# Substitutions in a minibinder against a type 11 methyltransferase

The target was methyltransferase type 11 from Halobacteria.

Target sequence: MHGAGDVRFFDRFAPVYDLVMPPADPGALGTALDRADRPVERVVDIGGGSGRATLALDVPERIVLDRSAGMLRRARERGLDCVRGDARGLPFADDSLDAVTVVDAFHHMPNQRGVAEEVFRVLAPGGVFAVNEFDPETLLGRGLVAAERVVGFGSAFAAPDELVRFLERVGFEADVVERGFEYTVVGKKRESH

Starting binder sequence: GWKVEVEQDEDSDIEVVVTLDEDADPPTLTVRPASKPLKPKFRLVNPFEVDFRGYRITITKVN

The predicted pose of the binder on its target:
Amino acid sequence: MHGAGDVRFFDRFAPVYDLVMPPADPGALGTALDRADRPVERVVDIGGGSGRATLALDVPERIVLDRSAGMLRRARERGLDCVRGDARGLPFADDSLDAVTVVDAFHHMPNQRGVAEEVFRVLAPGGVFAVNEFDPETLLGRGLVAAERVVGFGSAFAAPDELVRFLERVGFEADVVERGFEYTVVGKKRESH
Amino acid sequence: GWKVEVEQDEDSDIEVVVTLDEDADPPTLTVRPASKPLKPKFRLVNPFEVDFRGYRITITKVN
């Protein structure tokens, strides 16, 4: 979830944001979801905003969770189920979801550890957490970090292997699905053996 | 207690059932199409706000 100033920004500028941001890569997200050890019938896209990436997921039940009412209004217009909420306290029961995605949003979330712990809680065993992010160690990534610093966003970018290690510390079995300026990491909540 | 508000956004031809389990710790709820017994399980938070299948459901704690 974004900080308080970030939320007000996205509330006011949701329509413009949709017009200027490229679509997320559905192939990498699909590959990440395929890593699940259970059927993926229900996914929540945390910080999914207007639902651009959410619409691309080939999953029967797709829910957008976001703090921004303006972004959720856009997602609702697209026909998506929406939950208004804070990722630090997800309004889902333990072991209730097959997959969770965060696309182009994790770097804006306050308390990334708390968010990942909540995702681990709500995922059923065998479920997956897919994170699409920007690698700050690439040339374009360095530019993005600099631009967000100028605008005053409280962003915390991680390189792919850093994110893998982060998710492993939370308890996920994690791996990089796709590398590059945009990358995708998947974390799986293991079944008990 | 809890106040439940339900708004239907447009004429929906899908009937939706909301079930609240106040005895769970923490309290939980389900929101599901009446024709499908499988249910999304939610944890009740304050406020709880969901747009599901053409319904807006808001649950808030009242003093």

Every binding outcome here, like every structure, came from prediction rather than measurement.

## Round 1: K39G

With K39G built into the binder, the target was predicted to find it a far tighter partner. The lysine, in a binder loop, had only grazed target R42, whereas the glycine formed a hydrogen bond to that residue through its backbone. Removing a positive charge near the arginine, or letting the loop bend more freely, may have allowed the closer approach. K39G entered the parent sequence, the best design so far and the basis for the next comparison.

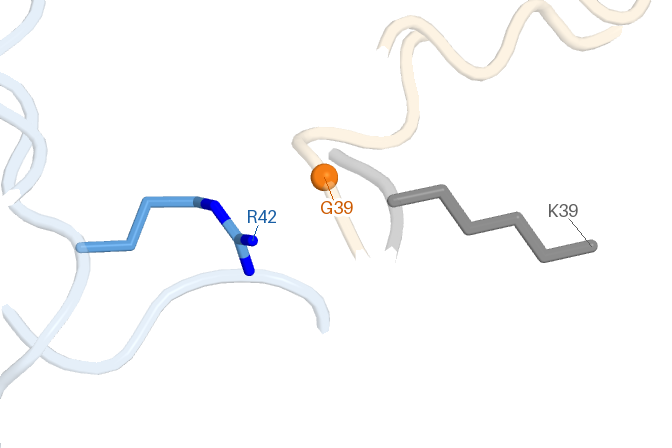
K39G beside target R42, with the old side chain in gray, the new residue in orange and the target in blue. Here and below, any dashes link polar atoms that lie close in one sampled model; some don't hold up in repeat predictions, and the text doesn't count them.

## Round 2: D51F

For D51F, the predicted consequence was improved binding. The aspartate in binder strand 5 had formed a salt bridge with target R76. Phenylalanine gave this up but lay against both R76 and target C82, preserving the backbone hydrogen bond to C82, while binder D9 took up a salt bridge with R76. A broad nonpolar surface evidently served here at least as well as a complementary charge. D51F was carried forward.

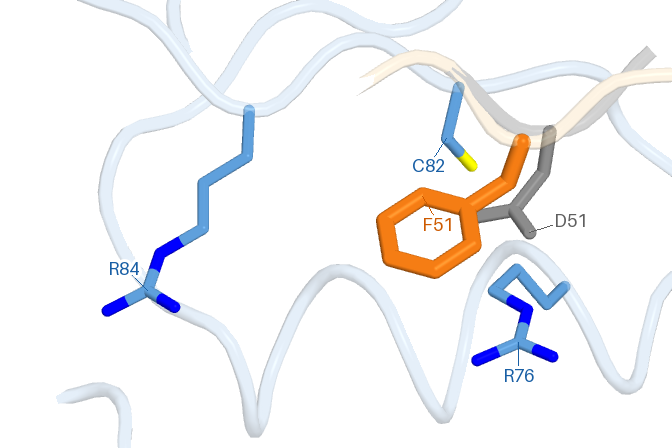
D51F with target R76, C82 and R84.

## Round 3: L38D

L38D was flagged as making little difference to predicted affinity. The loop leucine had scarcely reached target R42, and the aspartate formed a salt bridge with it. An exposed ion pair often does little more than repay the cost of displacing water from its charges, which may have been the case here. The parent sequence was retained.

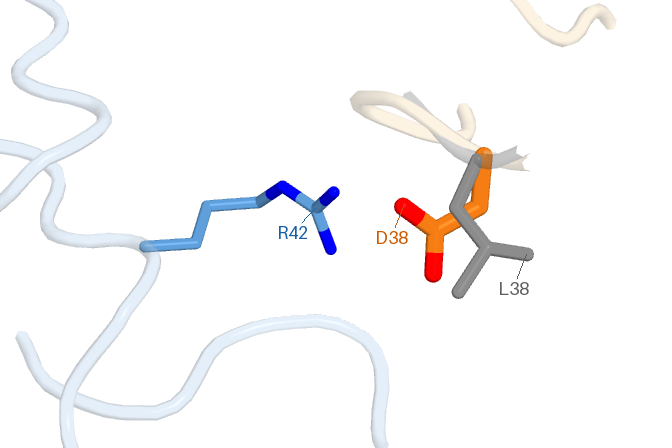
L38D beside target R42.

## Round 4: E10P, L38A and F48R

Once E10P, L38A and F48R were introduced, the binder became a looser partner in the prediction. Proline removed the salt bridge from loop position 10 to target R76, and A38 remained at the fringe of target R42. In strand 5, R48 kept the phenylalanine's contact with target P91, added V83 and hydrogen-bonded to the backbone of R84. However, binder E49 lost its backbone bond and salt bridge to R84, and binder D9 lost its bridge to R76. No single substitution could be blamed, and none was kept.

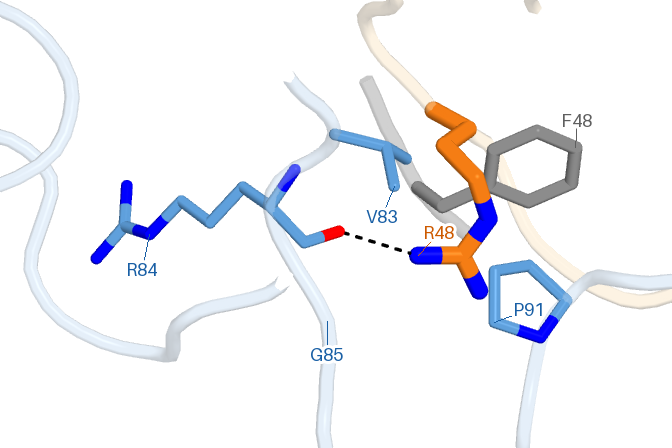
F48R among target V83, R84, G85 and P91.

## Round 5: F42L

The computed consequence of F42L was far weaker binding. From strand 4, binder F42 had rested on a hydrophobic patch formed by target V83, P91 and F92. Leucine reached only the latter two. Binder V50 also came away from V83, and binder R53 lost its backbone bond and packing with target D81. Although small contacts appeared elsewhere, leucine seemed a poor match for the shape of the patch, and F42 stayed.

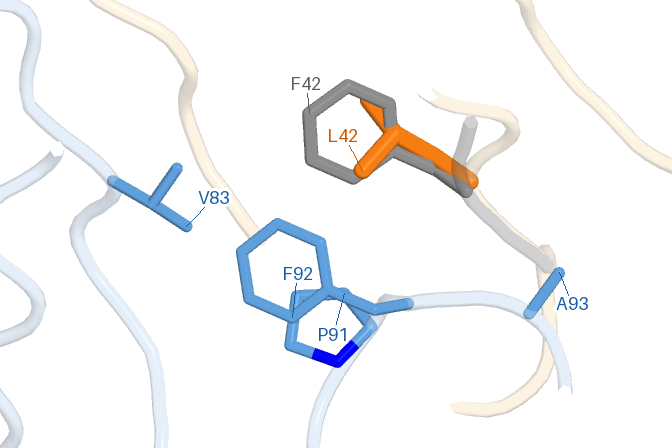
F42L against target V83, P91, F92 and A93.

## Round 6: F51M

F51M registered as roughly neutral for predicted affinity. Methionine reproduced the ring's contacts with target R76 and C82, kept the backbone bond and also touched V83, while binder E49 lost its salt bridge to target R84. Position 51 thus appeared to need nonpolar bulk more than aromaticity. The parent sequence kept F51.

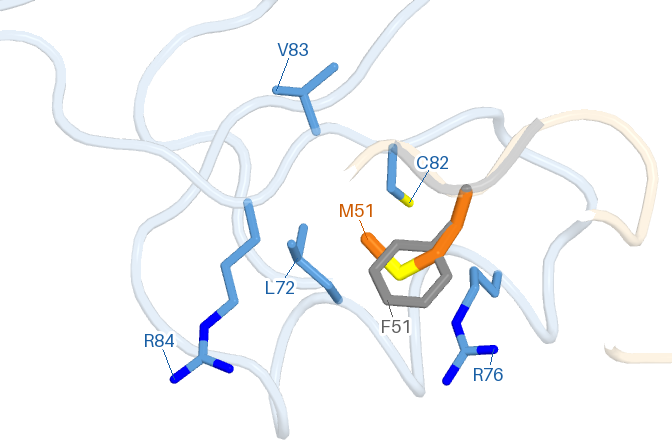
F51M with target L72, R76, C82, V83 and R84.

## Round 7: P40D, R43D and F52R

A binder carrying P40D, R43D and F52R was predicted to be a far looser partner. Loop position 40 exchanged packing against target I63 for a salt bridge with target R42. In strand 4, binder R43 had paired with target E118; the aspartate paired with R121 instead, but sat near the like charge of D94. In strand 5, R52 kept the phenylalanine's contact with target D81 and bridged to both E61 and D81, while approaching the positive target R42.

Each substitution made a new ion pair, but two also brought a new repulsion, and binder F42 lost contact with target V83. Their separate effects could not be resolved, and the set was discarded.

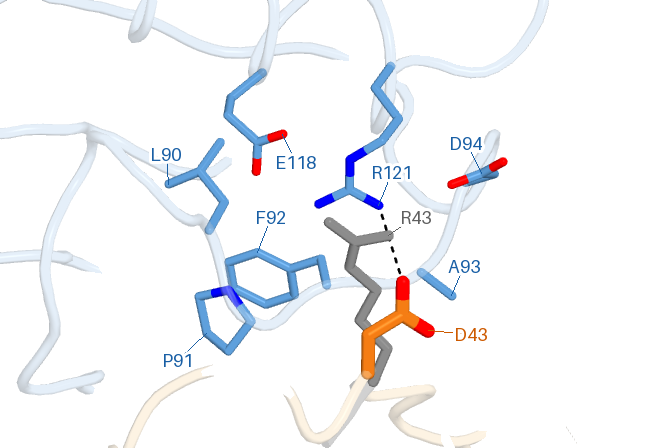
R43D with target P91, A93, D94, E118, R121 and their neighbors.

## Round 8: E49Q

With E49Q, modelled binding worsened. The glutamate in strand 5 had held target R84 by both a backbone hydrogen bond and a salt bridge. Glutamine, similar in size but uncharged, kept only the backbone bond, and binder R53 ceased to pack against target D81. The missing ion pair was a plausible cause in this parent sequence, which retained E49.

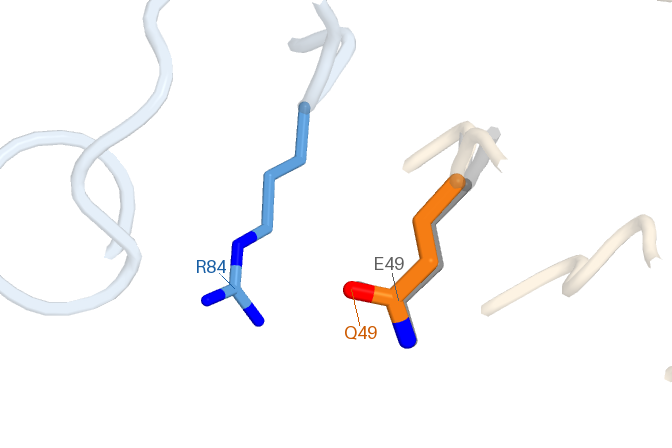
E49Q beside target R84.

## Round 9: R43H

R43H was flagged for a large loss of predicted affinity. Histidine preserved the backbone bond to target P91 and lay against F92 and A93, but lacked the arginine's salt bridge to E118 and its packing against R121. Binder E49 also lost both links to target R84. A shorter, mostly neutral side chain probably could not replace the reach and charge of arginine, and the substitution was dropped.

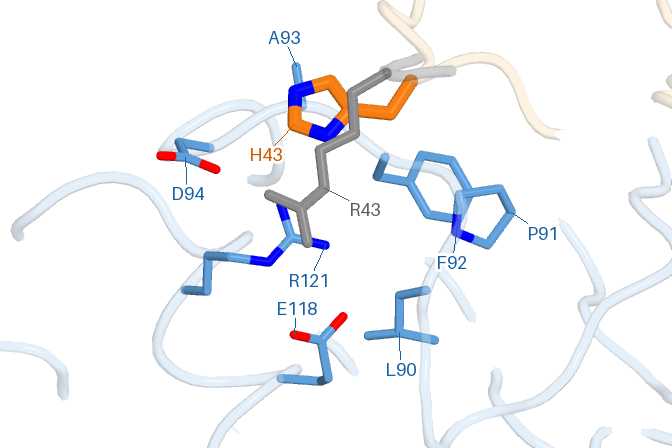
R43H with target residues L90 to D94, E118 and R121.

## Round 10: D9I, T28I and L38D

When D9I, T28I and L38D were made together, the target was predicted to gain a tighter partner. Loop position 9 traded its salt bridge with target R76 for a glancing contact. In strand 3, I28 just reached target A93, where threonine had made no lasting contact, and D38 this time only brushed target R42. Binder E49 gained packing against target R84, while binder K41 lost its packing against A93.

These contacts did not readily explain the gain. L38D alone had been neutral, which pointed toward the isoleucines without isolating either. All three joined the parent sequence.

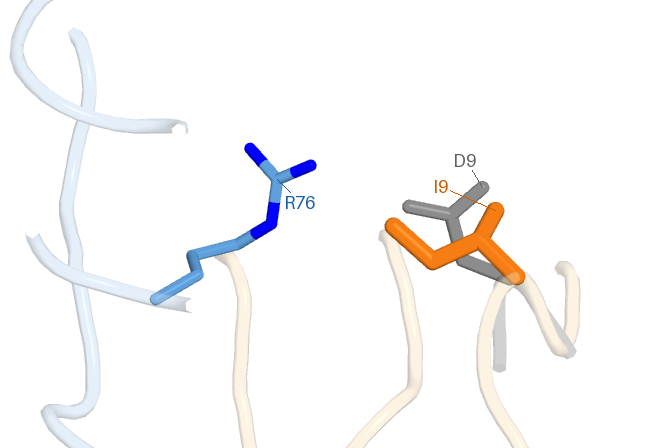
D9I beside target R76.

## Round 11: R53V

Under R53V, predicted binding held steady. The loop arginine had packed against target D81 and formed a salt bridge with it, and valine kept only the backbone hydrogen bond to that residue. The bridges from binder E10 to target R76 and from binder E49 to target R84 also lapsed, while the bond from binder G39 to target R42 reappeared. The side chain at position 53 seemed dispensable, but the parent sequence was left unchanged.

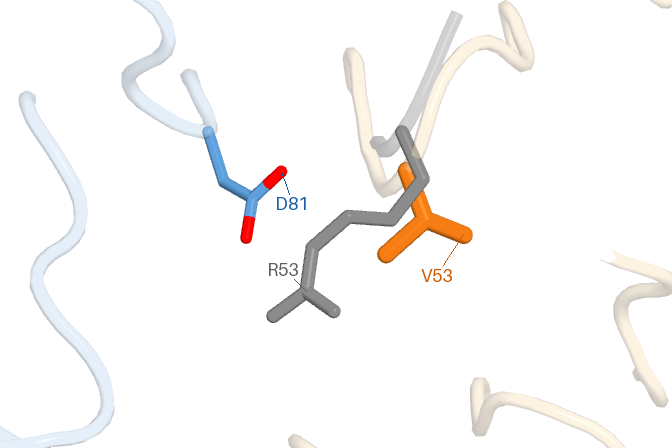
R53V beside target D81.

## Round 12: F42H, R43L and F51Y

The combination of F42H, R43L and F51Y signalled a steep fall in computed affinity. Histidine hydrogen-bonded to the backbone of target P91 but, of the three residues that phenylalanine had covered, packed against F92 alone. L43 retained only contact with target A93, losing the backbone bond to P91 and the arginine's salt bridges to D94 and E118. Y51 made the same contacts as F51. Suspicion therefore fell on the two strand 4 substitutions, though this round could not apportion the loss. None was adopted.

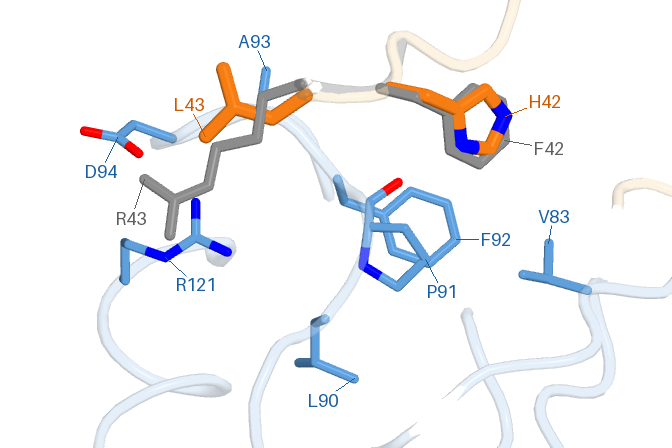
R43L and F42H with target V83, L90 to D94, and R121.

## Round 13: R43L

Given R43L alone, the binder was expected to be a far looser partner. Leucine kept the backbone bond to target P91 and packed against P91, F92 and A93, yet could not pair with D94 or E118. Binder F42 also slipped off P91, and binder E49 lost its packing and salt bridge with target R84. As with histidine, extra packing apparently did not compensate for the loss of a positive charge reaching the target's acidic residues. R43 remained.

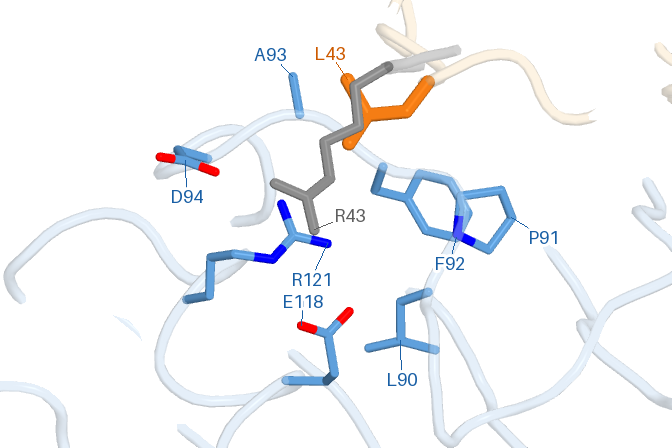
R43L among target P91, F92, A93, D94, E118 and R121.

## Round 14: E49Q

The result of E49Q in the current parent sequence was essentially unchanged predicted binding. Glutamine again preserved the backbone bond to target R84, while giving up the salt bridge and, this time, packing as well. The same substitution had been unfavorable in round 8, so the value of this charge seemed to depend on the surrounding sequence, for reasons the contacts did not reveal. It was not carried forward.

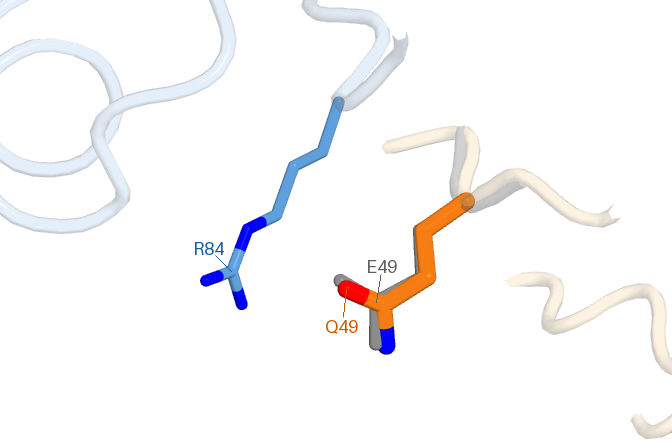
E49Q with target R84.

## Round 15: I9L, K41S and F48K

I9L, K41S and F48K together were flagged for a large drop in modelled affinity. L9, like isoleucine, only skimmed target R76. In strand 4, S41 lost the backbone hydrogen bond that lysine had made with target A93. In strand 5, K48 gave up the ring's contact with target P91 and lay marginally against R84. The salt bridges from binder E10 to target R76 and from binder R43 to target D94 also disappeared. Loosening both strands at once offered a likely explanation, and the set was rejected.

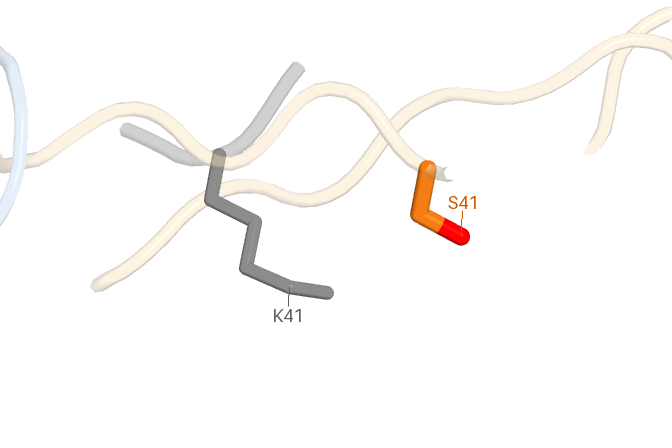
K41S, with the old binder laid onto the new pose and no target residue near enough to be drawn.

## Round 16: P40L

With P40L in place, the target was predicted to find the binder much the same partner. The loop proline had touched target I63; leucine reached both I63 and target R42. Binder G39 regained its backbone bond to that arginine, while binder E49 lost packing against target R84. The position seemed to tolerate a larger nonpolar residue without profiting from it, and P40 was retained.

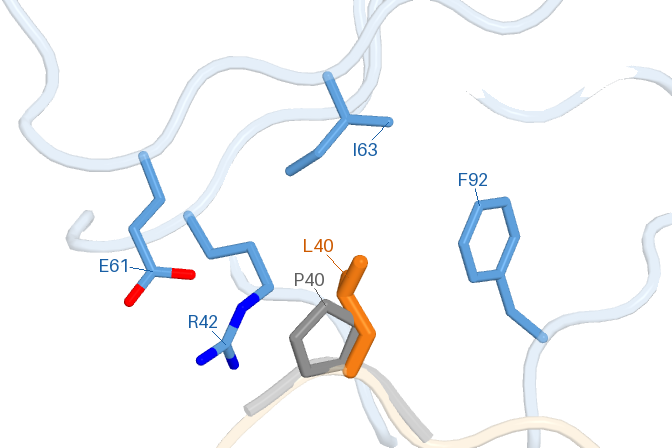
P40L with target R42, E61, I63 and F92.

## Round 17: I9E

For I9E, the computed effect was weaker binding. Glutamate formed a salt bridge with target R76, which isoleucine had hardly touched, but neighboring binder E10 lost its own bridge to that arginine. Despite some new contacts elsewhere, binder F42 left target V83 and binder E49 lost its backbone bond to target R84. The adjacent acids may have competed for one partner, a reading consistent with the gain that accompanied D9I. The parent sequence kept I9.

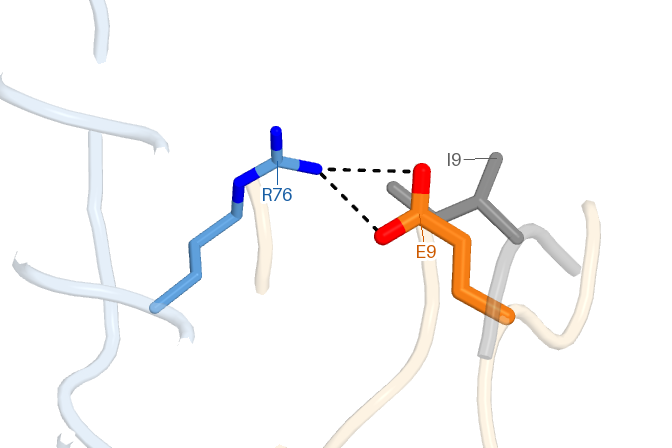
I9E beside target R76.

## Round 18: F42W, E49Q and R53L

F42W, E49Q and R53L jointly registered a large loss of predicted affinity. Tryptophan touched target V83 and F92 but exchanged P91 for I63, and binder P40 moved from I63 to target E61. Q49 lost even the backbone bond to target R84, and L53 kept only its backbone bond to target D81. Because E49Q and a nonpolar residue at position 53 had each been tolerated in this parent sequence, the bulkier ring was the likeliest cause, although it was not tested alone. The set was not adopted.

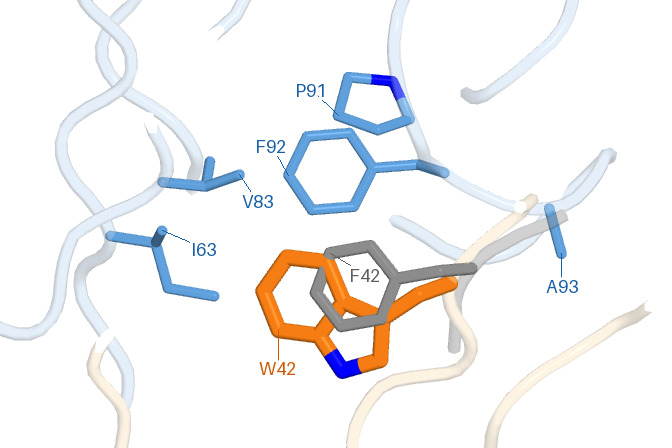
F42W against target I63, V83, P91, F92 and A93.

## The resulting design

The best design overall was that of round 10, carrying D9I, T28I, L38D, K39G and D51F. It was predicted to bind far better than the starting sequence, and its interface was modelled with confidence.

Final binder sequence: GWKVEVEQIEDSDIEVVVTLDEDADPPILTVRPASKPDGPKFRLVNPFEVFFRGYRITITKVN

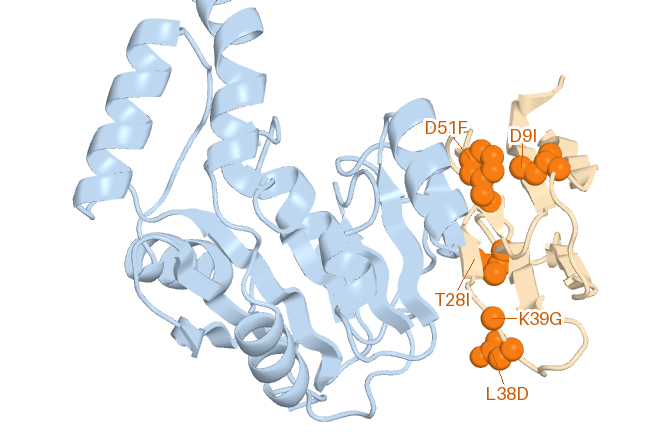
The whole final complex, with the target in pale blue, the binder in pale orange and the side chains that differ from the start as orange spheres.

## What the predictions favored

The predictions favored a binder whose strands 4 and 5 met the target backbone to backbone, with binder K41, R43, E49 and F51 bonded to target A93, P91, R84 and C82, respectively. Two side chains stood out within this framework. Position 42 was best served by phenylalanine, covering target V83, P91 and F92. Position 43 was best served by arginine, which reached target D94 and E118 despite the nearby R121. Every variant that replaced either was predicted to bind far worse.

Elsewhere on the binder, the predictions preferred glycine to lysine at position 39, a large nonpolar residue such as phenylalanine or methionine at 51, and isoleucine to glutamate at 9. K41 and F48 appeared worth keeping, although they were changed only in combination. Positions 38, 40 and 53 tolerated their single substitutions, and the charge of E49 mattered in one parent sequence but not in another.

The changes to avoid were resizing the ring at position 42, removing the long positive side chain at 43 and, less certainly, placing a positive charge at 48. Added salt bridges around the edge of the site brought no predicted gain on their own, and the favored designs were those that preserved backbone pairing and close nonpolar packing.